The target was Cmr5, a bacterial protein associated with the CRISPR type III-B/RAMP module.

Target sequence: MCGETIMSNNTMIRGLQQGRASFAYEYANQIDDKLKNKFKSLAKSFPMLVKTNGLGAAVAFLFSKKDKEMGMYKLVGDSIVEWLKKDDRYKNYGLERLTDLKSLAEGAIKLNSPEYRALTIEILAFFNWLRRFAEGLAEDKK

Starting nanobody (VHH) sequence: QVQLVESGGGLVQAEGSLRLSCLVSGDTFNKYALGWYRQAPGKQREFVARIYSEISIFYADSVRGRFTISKDNSKKTLYLQMGSLQPEDTAVYYCRLKFGSSYWGQGTQVTVSS

Structure prediction before any mutation:
């Protein structure tokens, strides 16, 4: 049996990865069947927008289009906010408050370089799960 | 097993208000996307409002500004506050839960007289 010290470090890393996966799966399962293909497409493209334009610009893009595509941009943006709000996770990345996509964008531009980078990595890690589940659930249902 | 009980329908005059409730039984209320749909006689069931979270709420264009969806997690109850009601809002209103599959209530009649 693994000791508590060995289990605690690996368990924390595995627990966070399982937390991302569980949340992403639950979120994707809530998406209305009529919207699932559009949600899939945006969830698949958003990570590249972050990598190409930076987190702040990518979040602002979602906010600027919140009323487009039957609210798909807002729905994808809200997934980030809800994930970061769970267990006050946003505080780990130096955000003072988080209520909505606008507050995420405002907070992100105030972060120092290490905080901004850490938040970017977390959001990309979350989308690794979200896009996979969005794709799988869309392909399972027609 | 998930069970849904809608209530609060009835007859109301135009420009009036009603509040619909949907009591949800079960142990995972927070995991559902919750919504209201309606079906008028001779028409297809249509989307009215959906709530994923406090920040993630969506309305049909025909009801935006007049209707407010909300939920109470402690009471496991979904609400629809309907204001400025018009005869065109006359329909059977259905509570819907979404997580993978959809679960539907039996509906509650709303009749708006002119």

The site was mostly helical. One stretch of the target contributed Glu26, Asn29, Gln30, Asp32 and Asp33, and another contributed Gly71, Lys74, Leu75, Asp78 and Glu82. All structures and outcomes here were computed, not measured. Numbering runs sequentially along each chain, without an antibody scheme, and residues belong to the binder unless marked as the target's. Each mutant was made from and compared with the parent, the best design up to that point.

Ser56Glu changed a CDR2 serine that hydrogen-bonded to and rested against target Asp78. Predicted affinity fell sharply, and the mutant could not be placed reliably on the target. A longer, negatively charged side chain beside an aspartate probably brought both crowding and repulsion.

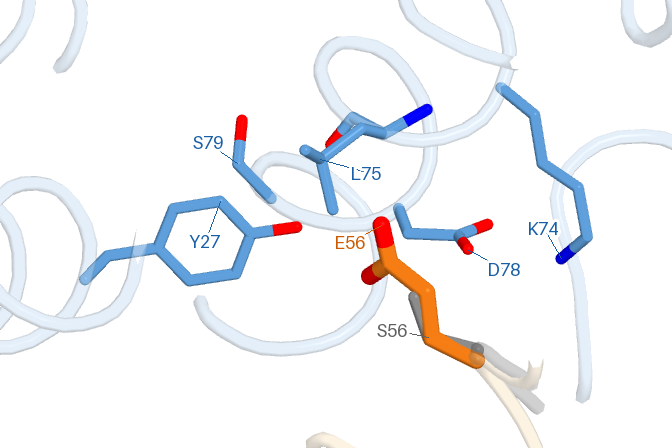
Ser56Glu laid onto the parent's pose, with the old side chain gray, the new one orange, and target residues including Lys74, Leu75 and Asp78 blue. These views use one predicted model apiece and draw its polar contacts as dashes; a bond that most other predictions lack is treated as absent in the text.

Phe58Leu replaced a CDR2 ring that lay across target Gly71, Lys74 and Leu75. The modelled interface deteriorated. Leucine still reached target Gly71 and Leu75 but not Lys74. Elsewhere, Lys31 lost its salt bridge to target Glu26, and Ile55 its packing against target Asp78. The smaller side chain may have covered the patch less well and let the binder shift.

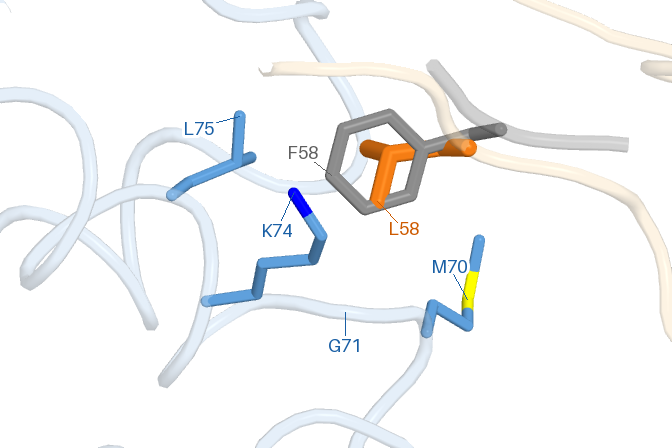
Phe58Leu beside target Met70, Gly71, Lys74 and Leu75.

Lys31Asp reversed the charge of a CDR1 residue that formed a salt bridge with target Glu26 and a backbone hydrogen bond to target Gln30. Computed binding went down steeply, with no dependable pose. The likely cause was the conversion of an attractive charge pair into a repulsive one.

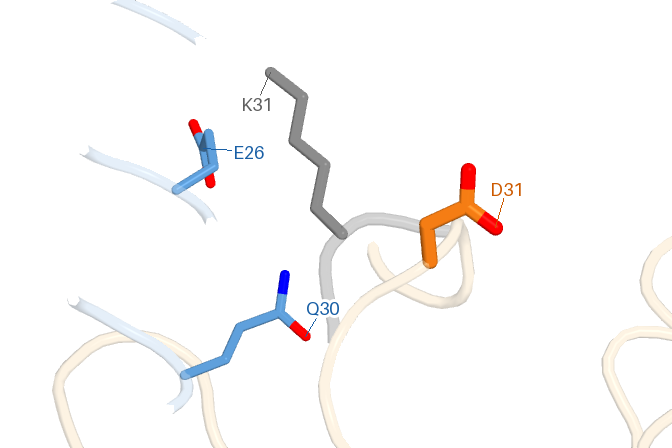
Lys31Asp with target Glu26 and Gln30.

Tyr32Gln altered a CDR1 residue that only grazed target Gln30. The calculation strongly disfavored it and left the binding orientation uncertain. So slight a contact did not explain the result, although the ring may have supported the loop's shape.

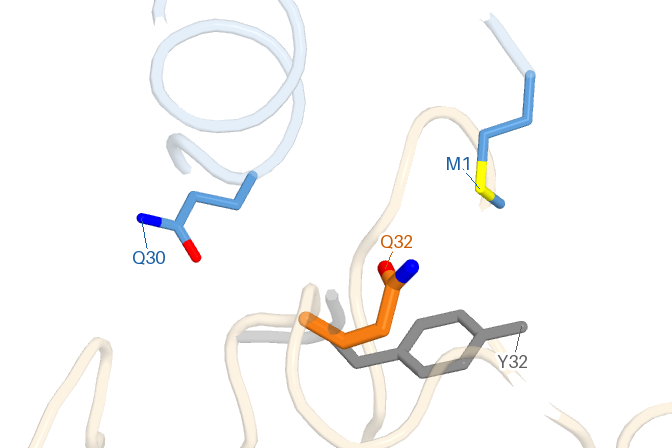
Tyr32Gln near target Met1 and Gln30.

Lys98Leu changed a CDR3 lysine that hydrogen-bonded to the backbone of target Asn29, lay against target Gln30 and formed a salt bridge with target Asp33. The mutant was predicted to bind far more weakly, and no trustworthy complex emerged. Leucine's side chain could supply neither polar interaction, which probably accounted for the loss.

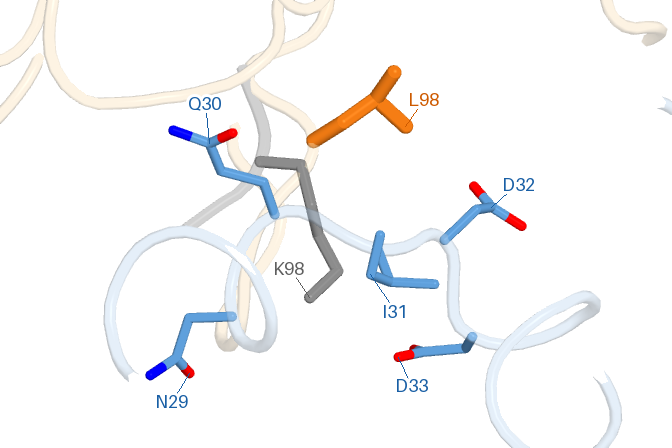
Lys98Leu superimposed on the parent's pose, with target Asn29 through Asp33.

Lys31His, Tyr32Thr, Ser56Arg and Gly100Leu came together. In the parent, Lys31 paired with target Glu26, Tyr32 brushed target Gln30, Ser56 bonded to target Asp78, and the Gly100 backbone bonded to target Asn29. Predicted affinity fell a long way, and the pose became uncertain. With all three CDRs altered, no single mutation could be blamed.

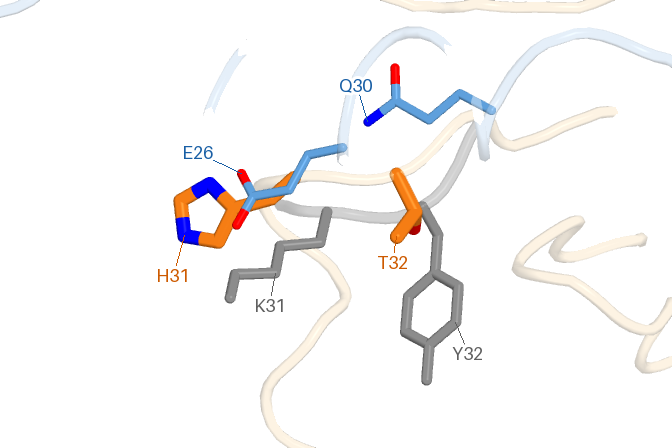
Lys31His and Tyr32Thr laid onto the parent's pose, beside target Glu26 and Gln30.

Gly100Met added a side chain where the CDR3 backbone hydrogen-bonded to both the backbone and side chain of target Asn29. The modelled interface deteriorated severely, leaving no reliable contacts to inspect. Such a close approach may have depended on glycine's small size or its unusual freedom of backbone angles.

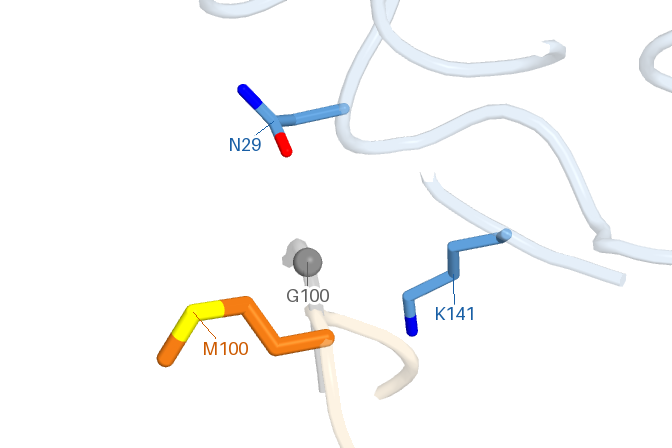
Gly100Met overlaid on the parent's pose, with target Asn29 and Lys141.

Phe58Ile put a beta-branched side chain in place of the ring covering target Gly71, Lys74 and Leu75. Computed binding went down sharply. Unlike the leucine mutant, this one had no well-defined pose. Branching next to the backbone perhaps added a poor fit to the loss of the flat ring.

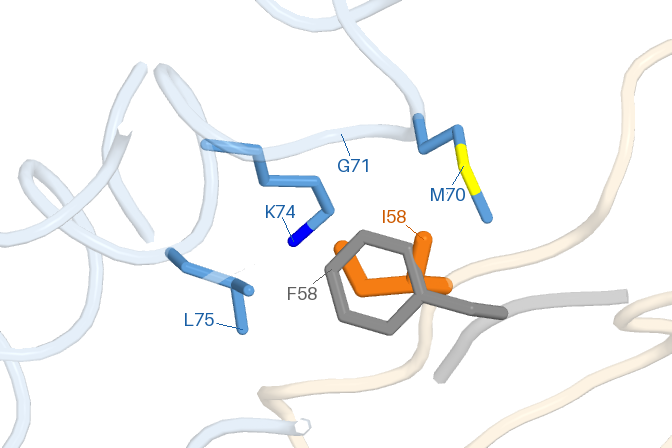
Phe58Ile with target Met70, Gly71, Lys74 and Leu75.

Lys31His, Tyr52Ser, Phe58Trp and Phe99His were combined. On the target, Lys31 had contacted Glu26 and Gln30; Tyr52 had touched Gln30 and Leu75; Phe58 had covered Gly71, Lys74 and Leu75; and Phe99 had met Glu26 and Asn29. The combination was heavily disfavored by the calculation and could not be positioned with confidence. Reshaping three aromatic residues while disturbing a salt bridge offered several inseparable explanations.

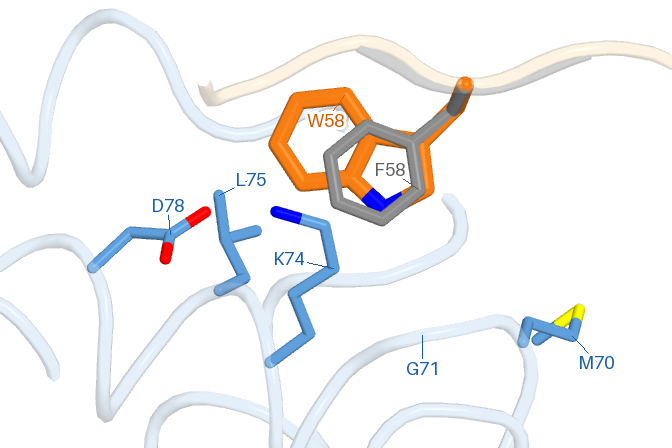
Phe58Trp laid onto the parent's pose, near target Met70, Gly71, Lys74 and Leu75.

Arg50Gly, Tyr52Leu, Lys98Gly and Ser101Thr made up the next mutant. Arg50 and Lys98 had formed salt bridges with target Asp32 and Asp33, respectively, Tyr52 had touched target Gln30 and Leu75, and Ser101 had no consistent partner. Predicted affinity fell steeply, with no credible pose. The glycines removed charge and probably loosened the backbone, but their individual effects were unresolved.

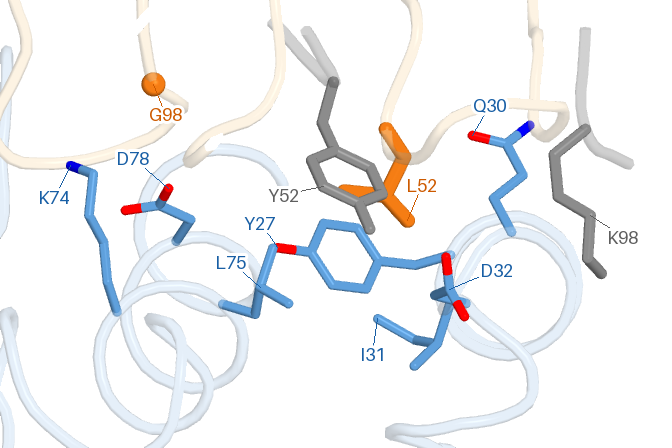
Tyr52Leu and Lys98Gly among target Tyr27, Gln30, Asp32 and Leu75.

Ile55Arg, Phe58Ser, Lys98Ala and Ser101Asp were introduced at once. Ile55 had packed against target Asp78, Val81 and Glu82, Phe58 had covered the patch around target Gly71, and Lys98 had paired with target Asp33, while Ser101 was unengaged. The mutant was predicted to bind much more weakly, and its placement was unreliable. Lost packing and a lost salt bridge could both have contributed.

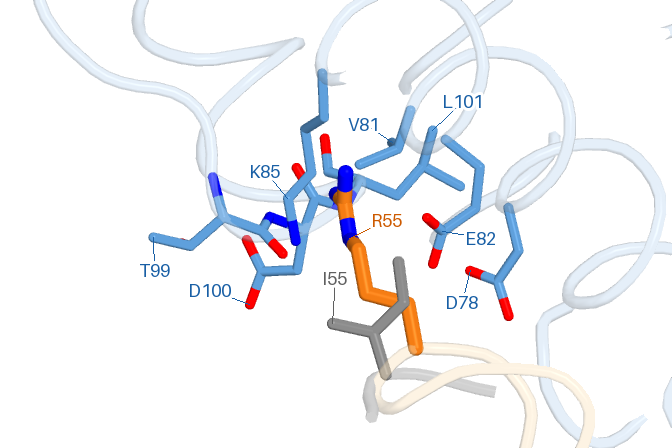
Ile55Arg superimposed on the parent's pose, near target Asp78, Val81, Glu82 and Lys85.

Ile55Thr shortened the CDR2 side chain that sat against target Asp78, Val81 and Glu82. Computed binding went down. Threonine kept the backbone hydrogen bond to target Lys74 and bonded to the backbone of target Thr99, while Ala33 gained a backbone hydrogen bond to target Gln30. In this parent, the new bonds apparently did not repay the loss of isoleucine's packing.

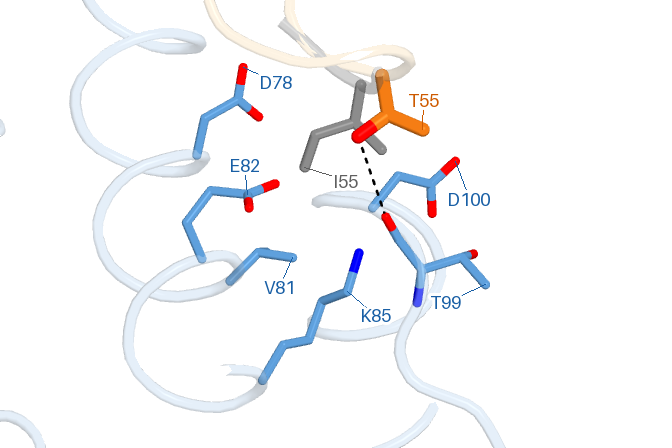
Ile55Thr beside target Asp78, Val81, Glu82 and Thr99.

Tyr52Phe removed the hydroxyl from a CDR2 ring that touched target Gln30 and Leu75. The modelled interface improved, and this mutant became the parent. The ring kept both contacts and added target Tyr27 and Ile31. Arg50 gave up its salt bridge with target Asp32 to bond to the backbone of target Met70 and lie against target Leu75. Phe47 also reached target Met70, while Phe58 left target Lys74. Without a hydroxyl needing a partner, the ring probably settled more easily among nonpolar neighbors.

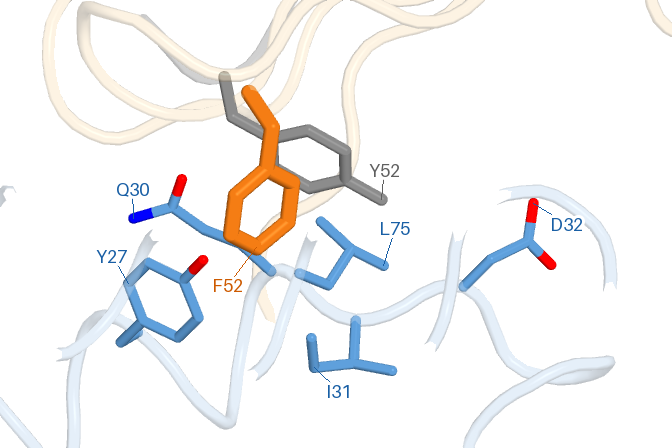
Tyr52Phe among target Tyr27, Gln30, Ile31 and Leu75.

Ala33Met lengthened a CDR1 side chain that touched only target Gln30. Predicted affinity rose, and the mutation was carried forward. Methionine packed against target Tyr27, Gln30 and Leu75, with a backbone hydrogen bond to that glutamine. Phe52 left target Gln30, Ile31 and Leu75 and gained target Glu82. Ile55 reached target Lys85, and Ser56 bonded to target Glu82. The flexible, nonpolar chain seemed to fill space that alanine could not, taking over part of the ring's role.

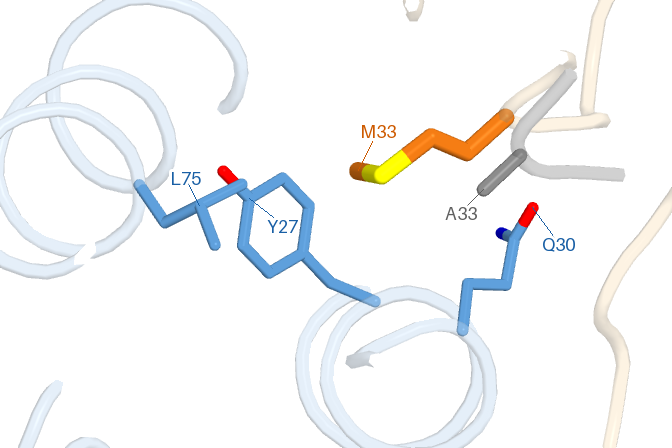
Ala33Met with target Tyr27, Gln30 and Leu75.

Met33Ala and Phe52Tyr restored two starting residues, accompanied by Phe58Tyr and Ser101Asp. On the target, Met33 had contacted Tyr27, Gln30 and Leu75; Phe52 had met Phe23, Tyr27 and Glu82; and Phe58 had covered Met70 and Gly71. Ser101 had no stable contact. The calculation strongly disfavored the mutant. Ala33 and Tyr52 resumed their original contacts, Tyr58 lay against target Lys74 and Leu75, and Asp101 skimmed target Lys141. Arg50 lost target Met70, Gly71 and Leu75. Undoing two favorable mutations probably mattered, though the other two could have contributed.

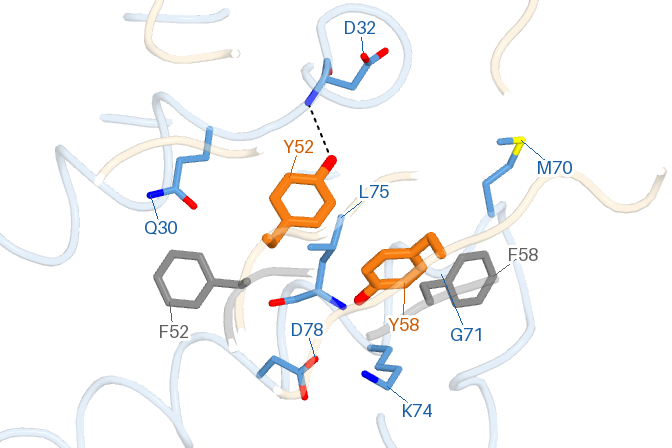
Phe58Tyr and Phe52Tyr near target Gln30, Met70, Gly71, Lys74 and Leu75.

Arg96Asn replaced a CDR3 arginine that formed a salt bridge with target Asp32. Computed binding was essentially unchanged, and the parent was retained. Asparagine made no lasting contact, suggesting that the bridge added little, perhaps because pairing the charges barely offset the cost of removing their water.

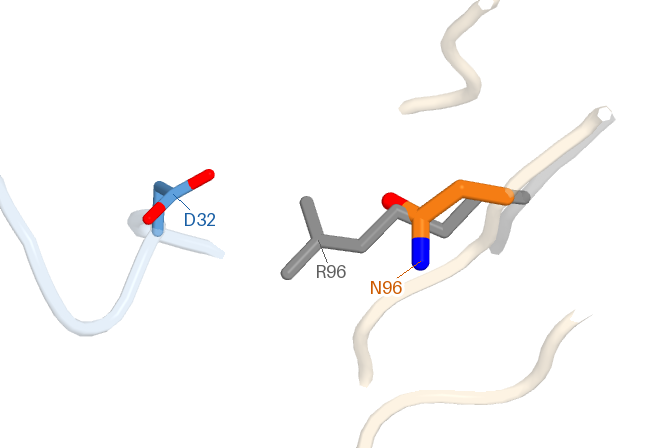
Arg96Asn with target Asp32.

Phe58Asp placed a carboxylate where the ring rested on target Met70 and Gly71. The modelled interface deteriorated greatly, and no convincing pose was found. A short, charged side chain was presumably ill suited to this largely nonpolar patch, consistent with the earlier losses when the ring was removed.

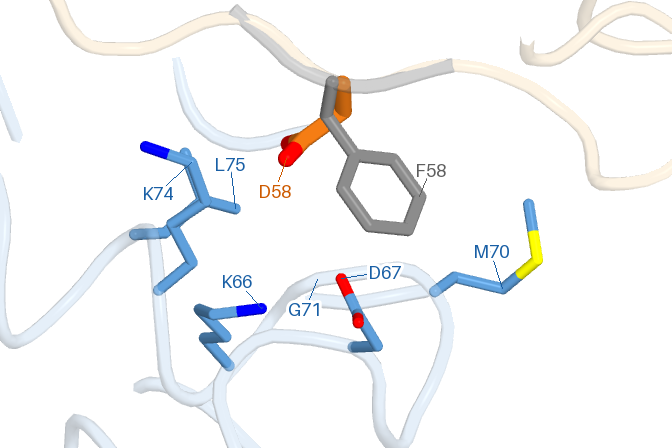
Phe58Asp overlaid on the parent's pose, near target Asp67, Met70, Gly71 and Lys74.

Thr28Gly, Ile55Thr, Ser101Asp and Ser102Thr were made together. Of the old residues, only Ile55 consistently touched the target, at its Glu82, Lys85 and Thr99. The mutant was predicted to bind more tightly and became the parent. Thr55 hydrogen-bonded to target Glu82 and Lys85 and to the backbone of target Thr99, against which it also packed. The other three positions remained unengaged. Hydrogen bonds from Ser56 to target Glu82 and from Lys98 to target Asn29 disappeared. Ile55Thr alone had been disfavored earlier, so the rearranged interface may have offered threonine better partners, but the accompanying mutations could also have produced the gain.

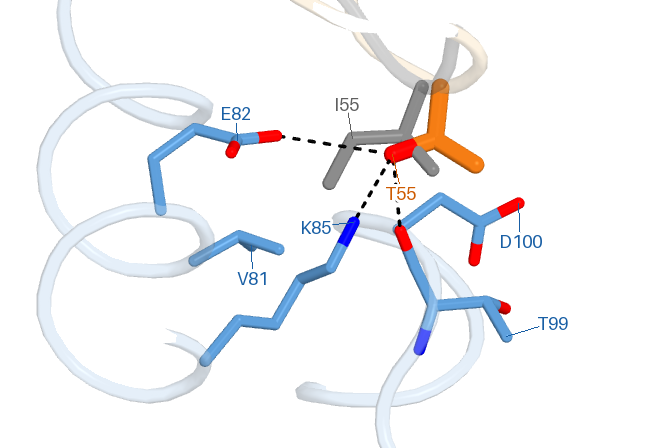
Ile55Thr among target Glu82, Lys85 and Thr99.

That mutant was the best design overall and was predicted to bind far more tightly than the start. It carried Thr28Gly, Ala33Met, Tyr52Phe, Ile55Thr, Ser101Asp and Ser102Thr.

Final sequence: QVQLVESGGGLVQAEGSLRLSCLVSGDGFNKYMLGWYRQAPGKQREFVARIFSETSIFYADSVRGRFTISKDNSKKTLYLQMGSLQPEDTAVYYCRLKFGDTYWGQGTQVTVSS

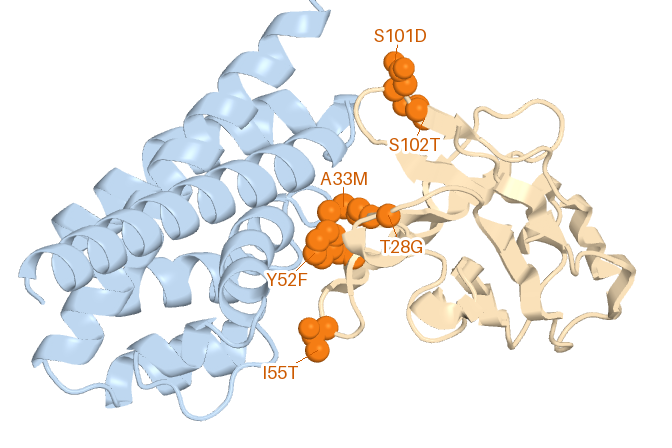
The whole final complex, with the target pale blue, the binder pale orange, and side chains differing from the start as orange spheres.

The predictions favored a binder with a nonpolar center: methionine at 33 against target Tyr27, Gln30 and Leu75, phenylalanine at 52 against target Phe23 and Tyr27, and phenylalanine at 58 over target Met70 and Gly71. Phe47, Arg50 and Phe99 added contacts, though none was tested alone.

Around that center, they favored polar partners for an acidic site: Lys31 for target Glu26, Lys98 for target Asp33, and a small hydrogen-bonding residue, Ser56, for target Asp78. The salt bridge from Arg96 appeared dispensable. Threonine at 55 was part of a favored design only alongside Met33, Phe52 and its three companion mutations. The calculations argued against acidic residues at 31, 56 or 58, aliphatic replacements for Phe58 or Lys98, a bulky side chain in place of Gly100, and removal of the Tyr32 ring, even though that ring hardly met the target.